# Reshaping a minibinder for a CheC-like protein, one substitution at a time

The starting design is a helical minibinder of 93 residues, modeled against the inhibitor of MCP methylation CheC-like protein from Planctomycetia. Nothing here rests on measurement: every structure and every effect on binding is computed.

Target sequence: MISTEDILTITENVFTTMIDSPVELDNDESDLAAHAPITGCVQIAGEWSGAVLVQTTGDFATQAASKMLMLDQAEVCIEDRQDTMAEIANMIGGNIKSLVPGPSTLSLPTVTTGEDFDIRIFGTTVENSVAMTANGQQLKVIVCRGCE

Starting binder sequence: ENFMVEFVEFLRRLAEEQDDEEIKEFLERRIAFLKKMPKRRKDPSDAKRYALALLQQLHHQFNSSLAKQLLDFFKDYYSDDDIEEFESIVESR

Backbone model:
């Protein structure tokens, strides 16, 4: 079982190092749809199978891309945001993969925008979903377990 | 001579030395991402945040030997203060 504490610790490590952004739990369950969310997803396949989704606001994705790619925020395009969210999903998903019983592999990431309202990994159920905030922006990390 | 070019080349050589396809794929993804950084970014300071994250990932997800090889490469480019910070990552549990 991937715990809330595991997800928070992993997310803090990635966000602090890659984008210098502290992360806190968000118990208010804010509505990400109101902020044009962007989602990065990686799949874990093996003895433990499932998916890791990292969902945040378009504004945060722009801030993250600006810091990671050394661009002014006005220069950040949609491809930059997508690449950045893919990298964040790689890092968080890779750390979560290290916690699941092995052996397993990590897929290439996919990224979707907020115009895709309800993103589900077909054939999975949510094992844990942790809502957080990073630099005043909504963030959610969702761990899905595959069908058995 | 551009630090980012040397960094990408080091990661490529490291990937070529690996038998483990997971490690090769991980490193190739890092190479692809680094190539998207603006070409005018030449100094090690431009990549410090990513370098720290990469060391963490290698250490925690794979093994300390890979992380230490990358750290050894960084010793030619980063300040003593930066290297001390990087070393703390590789020596953690």
């Amino acid at each position: 079982m991937i715990s809330t504490e595991d997800i928070l610790t992993i997310t803090e490590n990635v966000f602090t190092t890659m984008i210098d952004s502290p992360v806190e739990l968000d118990n208010d369950e804010s509505d990400l749809a109101a902020h044009a969310p962007i989602t990065g997803c990686v799949q874990i396949a093996g003895e433990w199978s499932g998916a890791v989704l990292v969902q945040t606001t378009g504004d945060f994705a722009t801030q993250a891309a600006s810091k990671m790619l050394m661009l002014d925020q006005a220069e950040v395009c949609i491809e930059d945001r997508q690449d950045t969210m893919a990298e964040i999903a790689n890092m968080i998903g890779g750390n979560i993969k290290s916690l699941v019983p092995g052996p397993s592999t990590l897929s290439l990431p996919t990224v979707t925008t907020g115009e895709d309202f309800d993103i589900r990994i077909f054939g999975t159920t949510v094992e844990n979903s942790v809502a957080m905030t990073a630099n005043g922006q909504q963030l959610k990390v969702i761990v899905c377990r595959g069908c058995e | 001579e551009n630090f980012m070019v040397e960094f990408v080349e080091f990661l490529r050589r490291l990937a070529e030395e690996q038998d483990d396809e997971e490690i090769k794929e991980f490193l190739e993804r890092r190479i692809a991402f680094l190539k998207k950084m603006p070409k005018r970014r030449k100094d090690p300071s431009d990549a410090k945040r990513y370098a720290l994250a990469l060391l963490q990932q290698l250490h925690h997800q794979f093994n300390s030997s890979l992380a230490k090889q990358l750290l050894d490469f960084f010793k030619d480019y980063y300040s003593d203060d930066d290297i001390e910070e990087f070393e703390s990552i590789v020596e953690s549990r």

The binder lays its second and third helices, and the loop between them, against a mostly helical face of the target. From helix 2, Glu22, Arg30 and Lys36 form salt bridges, respectively, with the target's Lys97, its Glu87, and its Glu79 and Asp83, while Phe33 rests on target Met68 and Leu69. The loop brings Met37 and Arg41 to target Leu69 and Met70. From helix 3, Arg49, Tyr50, Leu52, Ala53 and Gln57 cover the area around target Thr17, Met18 and Met91.

Each step makes a substitution in the incumbent, the best design so far, and is judged against it.

## Step 1: R29A

The modeled complex suggests that R29A leaves binding about where it is in the starting design. Arg29, in helix 2, hydrogen bonds to the backbone of target Leu106 and Ser107 and leans on Leu108, whereas alanine keeps no lasting contact. Perhaps those bonds barely repay the cost of pinning down a flexible side chain. The starting design remains the incumbent.

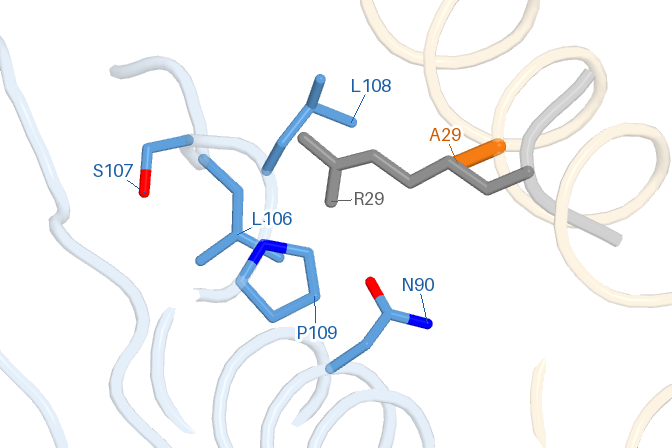
R29A near target Leu106, Ser107 and Leu108, with the old side chain in gray, the new one in orange and target residues in blue. Only one of the repeated predictions is pictured each time, with dashes for its possible hydrogen bonds; the description keeps to bonds found in a majority of the models.

## Step 2: R30Y

Following R30Y, the target is predicted to be bound far more weakly. Arg30, also in helix 2, forms a salt bridge with target Glu87, which a bulky, uncharged tyrosine cannot reproduce. The mutant cannot be placed reliably on the target, so blaming the lost charge is an inference. Arginine stays.

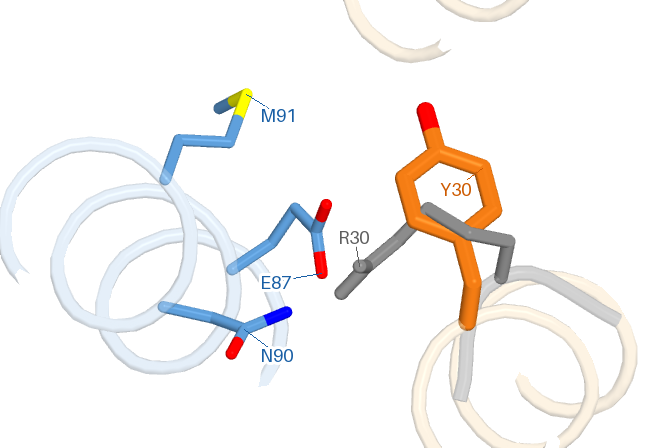
R30Y beside target Glu87, Asn90 and Met91.

## Step 3: R30N

Honestly, the R30N mutant looks like a step backward in the model, though a smaller one than R30Y. Asparagine is polar but short and neutral, and it too gives up the salt bridge to target Glu87. The placement is again uncertain. That a small and a large neutral residue both fare badly points to a need for positive charge, and the incumbent stands.

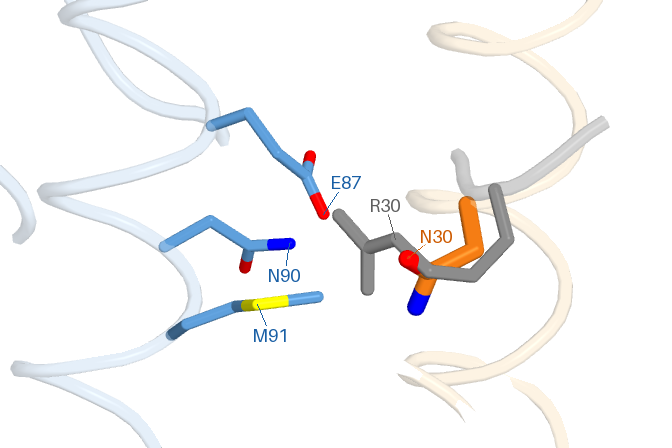
R30N with target Glu87, Asn90 and Met91.

## Step 4: Q56N

In the modeled complex, Q56N makes no real difference to binding. Gln56, in helix 3, only grazes target Asn13 and Thr17, and the shorter asparagine settles against Thr17. That small contact seems worth little, and glutamine is retained.

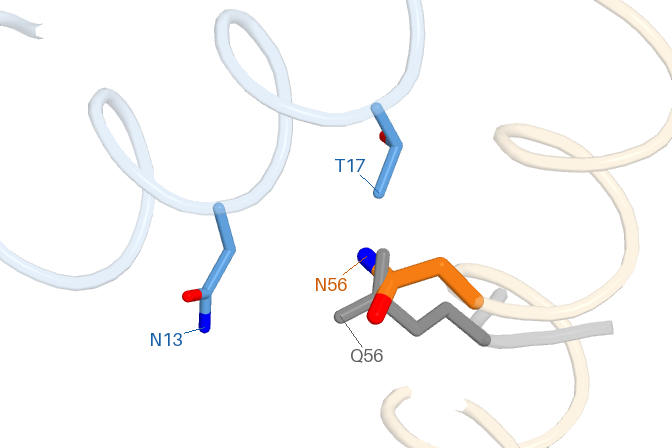
Q56N next to target Asn13 and Thr17.

## Step 5: R30K

Following R30K, the target is expected to be bound more tightly. Lysine preserves the salt bridge with target Glu87 and adds a hydrogen bond to target Asn90. Elsewhere, binder Arg40 gains a salt bridge with target Glu75, and binder Gln61 a hydrogen bond to target Asn95. Taken together, the variants at position 30 suggest that the charge is what must be kept, and that lysine's compact tip suits this spot better than arginine's broad one. R30K becomes the incumbent.

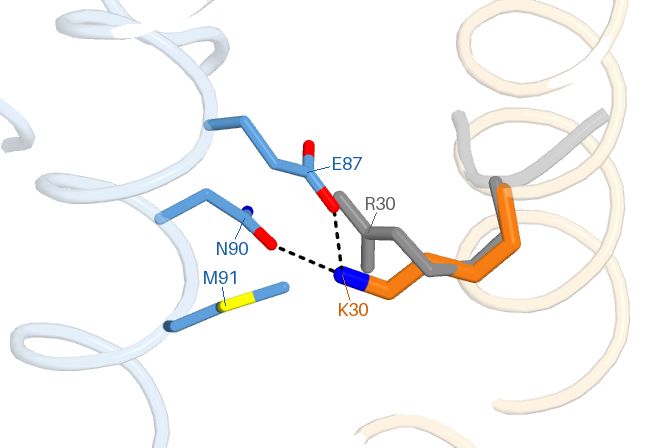
R30K alongside target Glu87, Asn90 and Met91.

## Step 6: R49N

The R49N mutant looks like a wash in the prediction. In the incumbent, Arg49 of helix 3 lies against target Asp20 and forms a salt bridge with it, while asparagine merely brushes target Thr17 and Met18. The bond from binder Gln61 to target Asn95 also disappears. Salt bridges evidently differ in value, and this one may be largely offset by competition from water. The substitution is not kept.

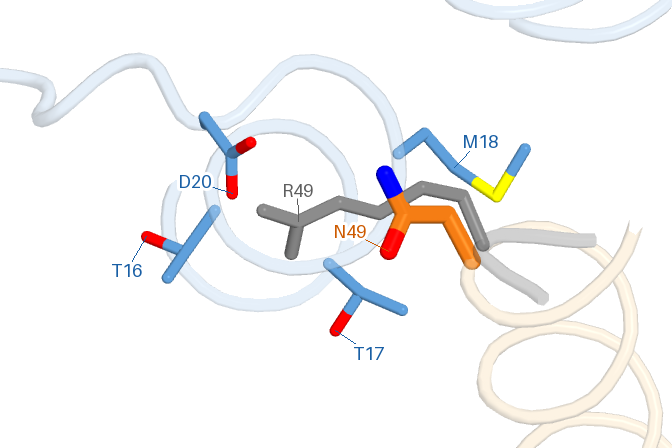
R49N near target Thr17, Met18 and Asp20.

## Step 7: D46V

The modeled complex suggests that D46V loosens binding greatly. Both aspartate and valine at this helix 3 position rest on target Met70, so the direct contact does not explain the result. The changes lie elsewhere: binder Lys30 loses its bond to target Asn90, binder Arg40 loses target Glu75, and binder Ala53 replaces Tyr50 against target Met91. Aspartate often stabilizes the start of a helix, so valine may disturb how helix 3 and the preceding loop sit. Asp46 stays.

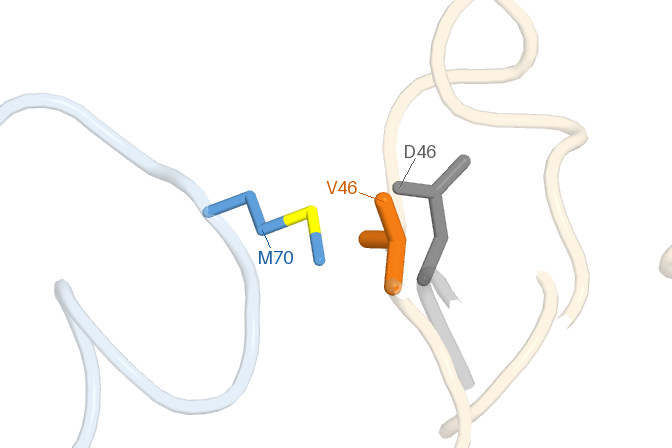
D46V at target Met70, with the old binder laid onto the new pose.

## Step 8: K36Q

Following K36Q, predicted binding is much weaker. Lys36, in helix 2, lies against target Asp83 and pairs with its charge. Glutamine is fairly long but neutral, and the mutant has no dependable placement on the target. As at position 30, this acidic stretch of the target probably needs a positive partner. Lysine is retained.

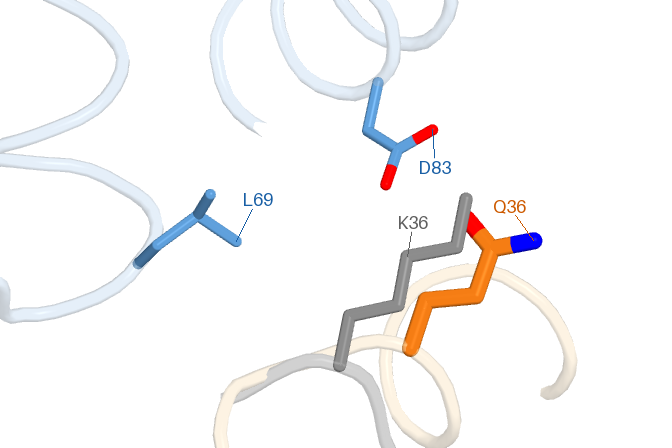
K36Q with target Leu69 and Asp83.

## Step 9: H60I

The H60I mutant looks like an improvement in the model. His60, in helix 3, makes only glancing contact with target Asn95, and isoleucine is similarly marginal against Asn95 and Ser98. These contacts do not account for the gain, which could come from within the binder. H60I joins R30K in the incumbent.

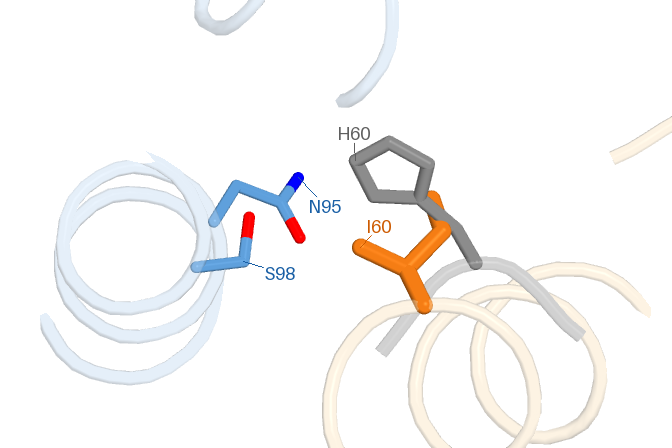
H60I near target Asn95 and Ser98.

## Step 10: M37L

According to the modeled complex, M37L weakens binding sharply. Methionine and leucine at this loop position both sit against target Leu69 and Met70, and the mutant even gains a hydrogen bond from binder Glu22 to the backbone of target Leu106. The contacts leave the loss unexplained, although a flexible, unbranched methionine may fit this surface in a way that leucine cannot. Met37 stays.

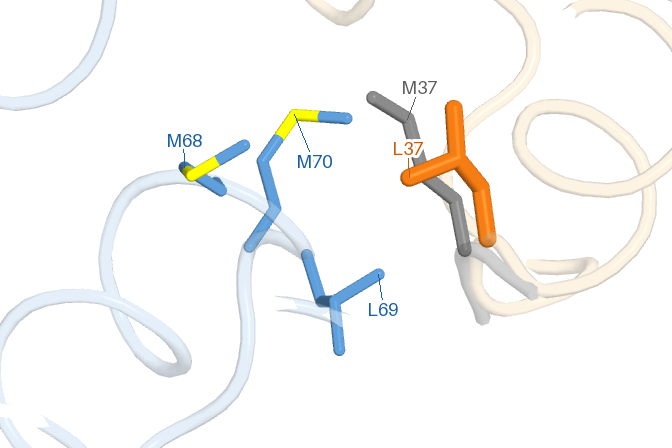
M37L against target Met68, Leu69 and Met70.

## Step 11: A53M

Following A53M, the target is predicted to be held more tightly. Ala53, in helix 3, touches only target Met18, whereas methionine extends across target Val14, Thr17, Met18 and Met91. It likely fills a largely nonpolar space that alanine leaves open. Binder Gln56 also gains a hydrogen bond to target Asn13, and binder Glu22 one to the backbone of target Leu106. The incumbent now carries R30K+H60I+A53M.

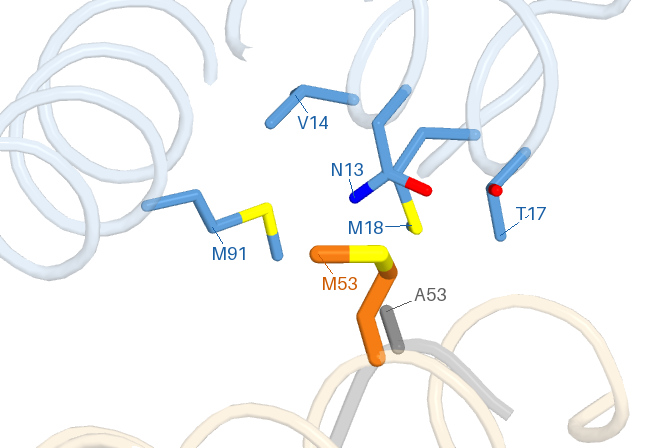
A53M among target Val14, Thr17, Met18 and Met91.

## Step 12: Q61R

Honestly, the Q61R mutant looks like a large step backward in predicted binding. Gln61, in helix 3, rests on target Gly94. Arginine keeps that contact and hydrogen bonds to the side chain and backbone of target Asn90, while binder Ile60 settles onto target Asn95. However, binder Glu22 lets go of target Thr105 and Leu106, and binder Pro38 leaves target Met70. The larger side chain may win its local bonds by shifting the whole binder. Glutamine is kept.

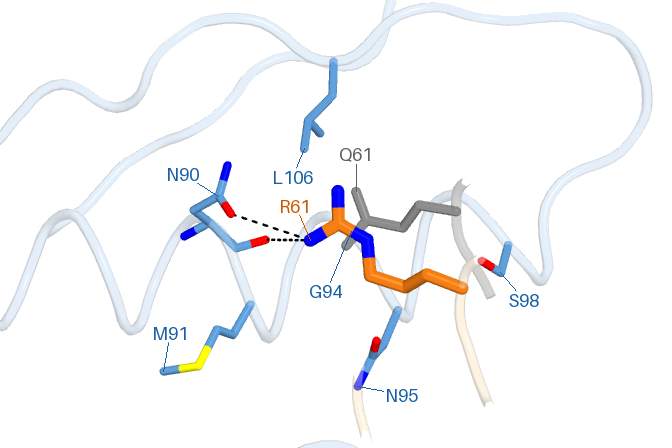
Q61R beside target Asn90, Gly94 and Asn95.

## Step 13: E22D

The modeled complex suggests that E22D loosens binding. Glu22, in helix 2, lies on target Thr105 and hydrogen bonds to the backbone of Leu106, both in a strand. Aspartate has the same charge but is a carbon shorter, and only skims Thr105. Reach appears to matter here, so Glu22 stays.

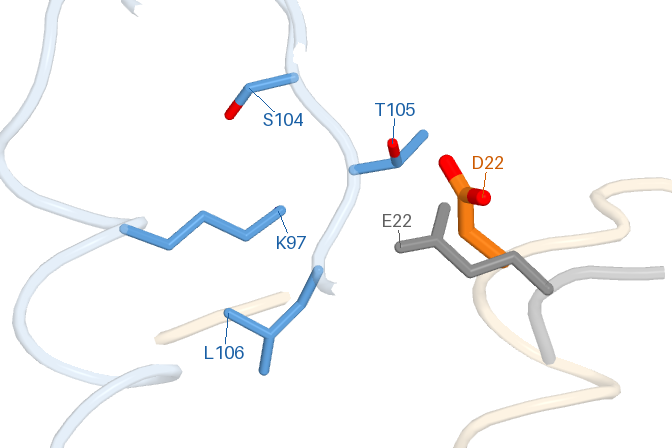
E22D near target Lys97, Thr105 and Leu106.

## Step 14: E25N

Following E25N, the target is expected to be bound about as well as before. Neither glutamate nor asparagine at this helix 2 position holds a lasting contact with the target, which fits the lack of effect. The incumbent is unchanged.

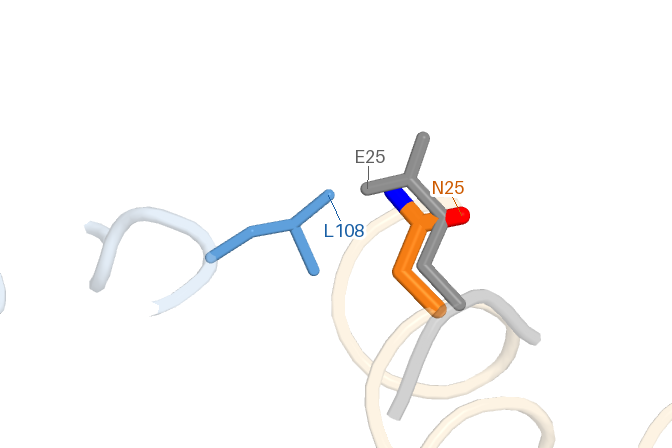
E25N with target Leu108.

## Step 15: Q57N

In the model, the Q57N mutant looks like a major setback. Gln57, in helix 3, hydrogen bonds to target Asn90 and lies against Met91, while asparagine only grazes target Met91 and Asn95. Binder Glu22 also loses its bond to target Leu106, and binder Arg29 loses its salt bridge with target Glu87 and its contact with Pro109. The shortening tolerated at position 56 is costly here, probably because this amide needs its full length to anchor the helix. Gln57 is retained.

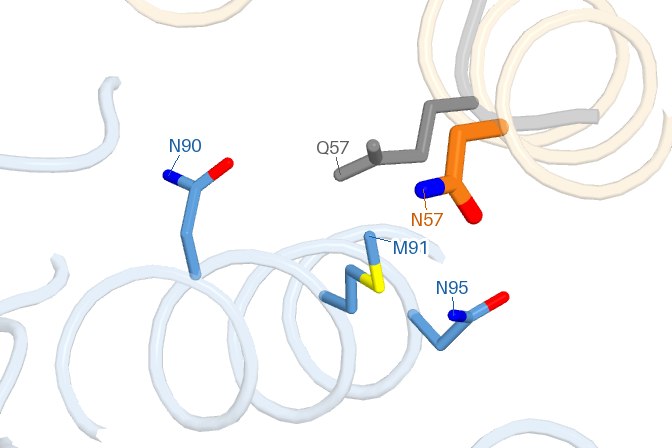
Q57N next to target Asn90, Met91 and Asn95.

## Step 16: Y78F

The modeled complex suggests that Y78F does not alter binding. The residue sits in a binder loop away from the interface, and neither ring engages the target. Removing the hydroxyl offers no evident benefit, so tyrosine stays.

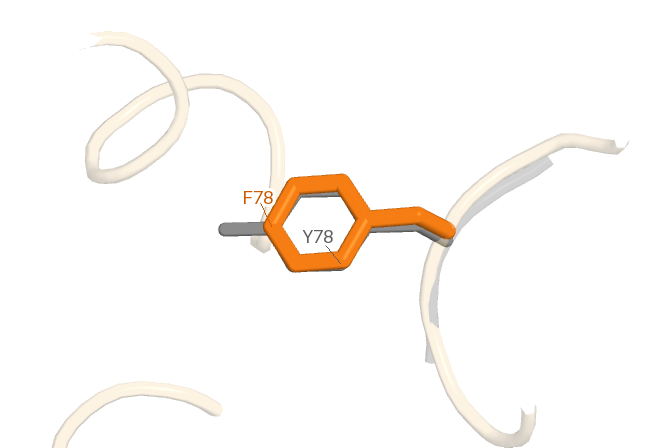
Y78F, with no target residue close enough to be drawn.

## Step 17: I89V

Following I89V, predicted binding is much the same. Position 89 lies in the binder's helix 5, out of reach of the target with either side chain, so trimming a methyl group has no direct bearing on the interface. Isoleucine is kept.

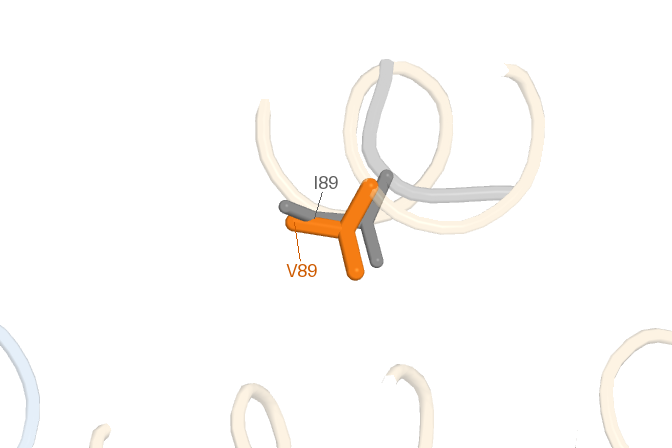
I89V, with no target residue near enough to appear.

## The resulting design

The best design overall is R30K+A53M+H60I. It is predicted to bind far better than the starting design, and its interface is modeled with confidence.

Final binder sequence: ENFMVEFVEFLRRLAEEQDDEEIKEFLERKIAFLKKMPKRRKDPSDAKRYALMLLQQLHIQFNSSLAKQLLDFFKDYYSDDDIEEFESIVESR

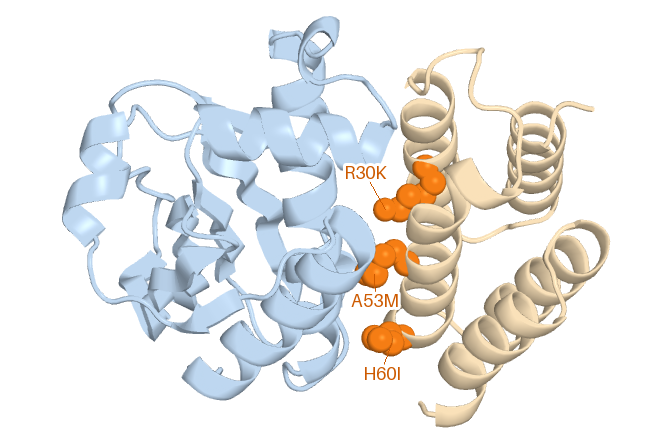
The whole final complex, with the target in pale blue, the binder in pale orange and the side chains that differ from the start as orange spheres.

## What this target wants from a binder

The predictions favor positive charge facing the target's acidic surface: lysine at binder position 30 for target Glu87 and Asn90, and lysine at 36 for target Asp80 and Asp83. Neutral replacements fare badly at both. Binder Arg29 and Arg49 look more dispensable, though each was replaced only in an earlier incumbent.

On the nonpolar patches, they favor methionine at binder position 53, spanning target Val14, Thr17, Met18 and Met91, and methionine at 37, against target Leu69 and Met70. Binder Phe33 and Tyr50 also pack against the target, but are never varied. Isoleucine at 60 and aspartate at 46 are preferred for reasons their own contacts do not reveal.

Polar anchors appear to need their full reach, with glutamine at binder position 57 for target Asn90 and glutamate at 22 for the backbone of target Leu106. The predictions argue against shortening either, against placing arginine at 61 even though it adds hydrogen bonds, and against assuming that a conservative swap at the interface is harmless.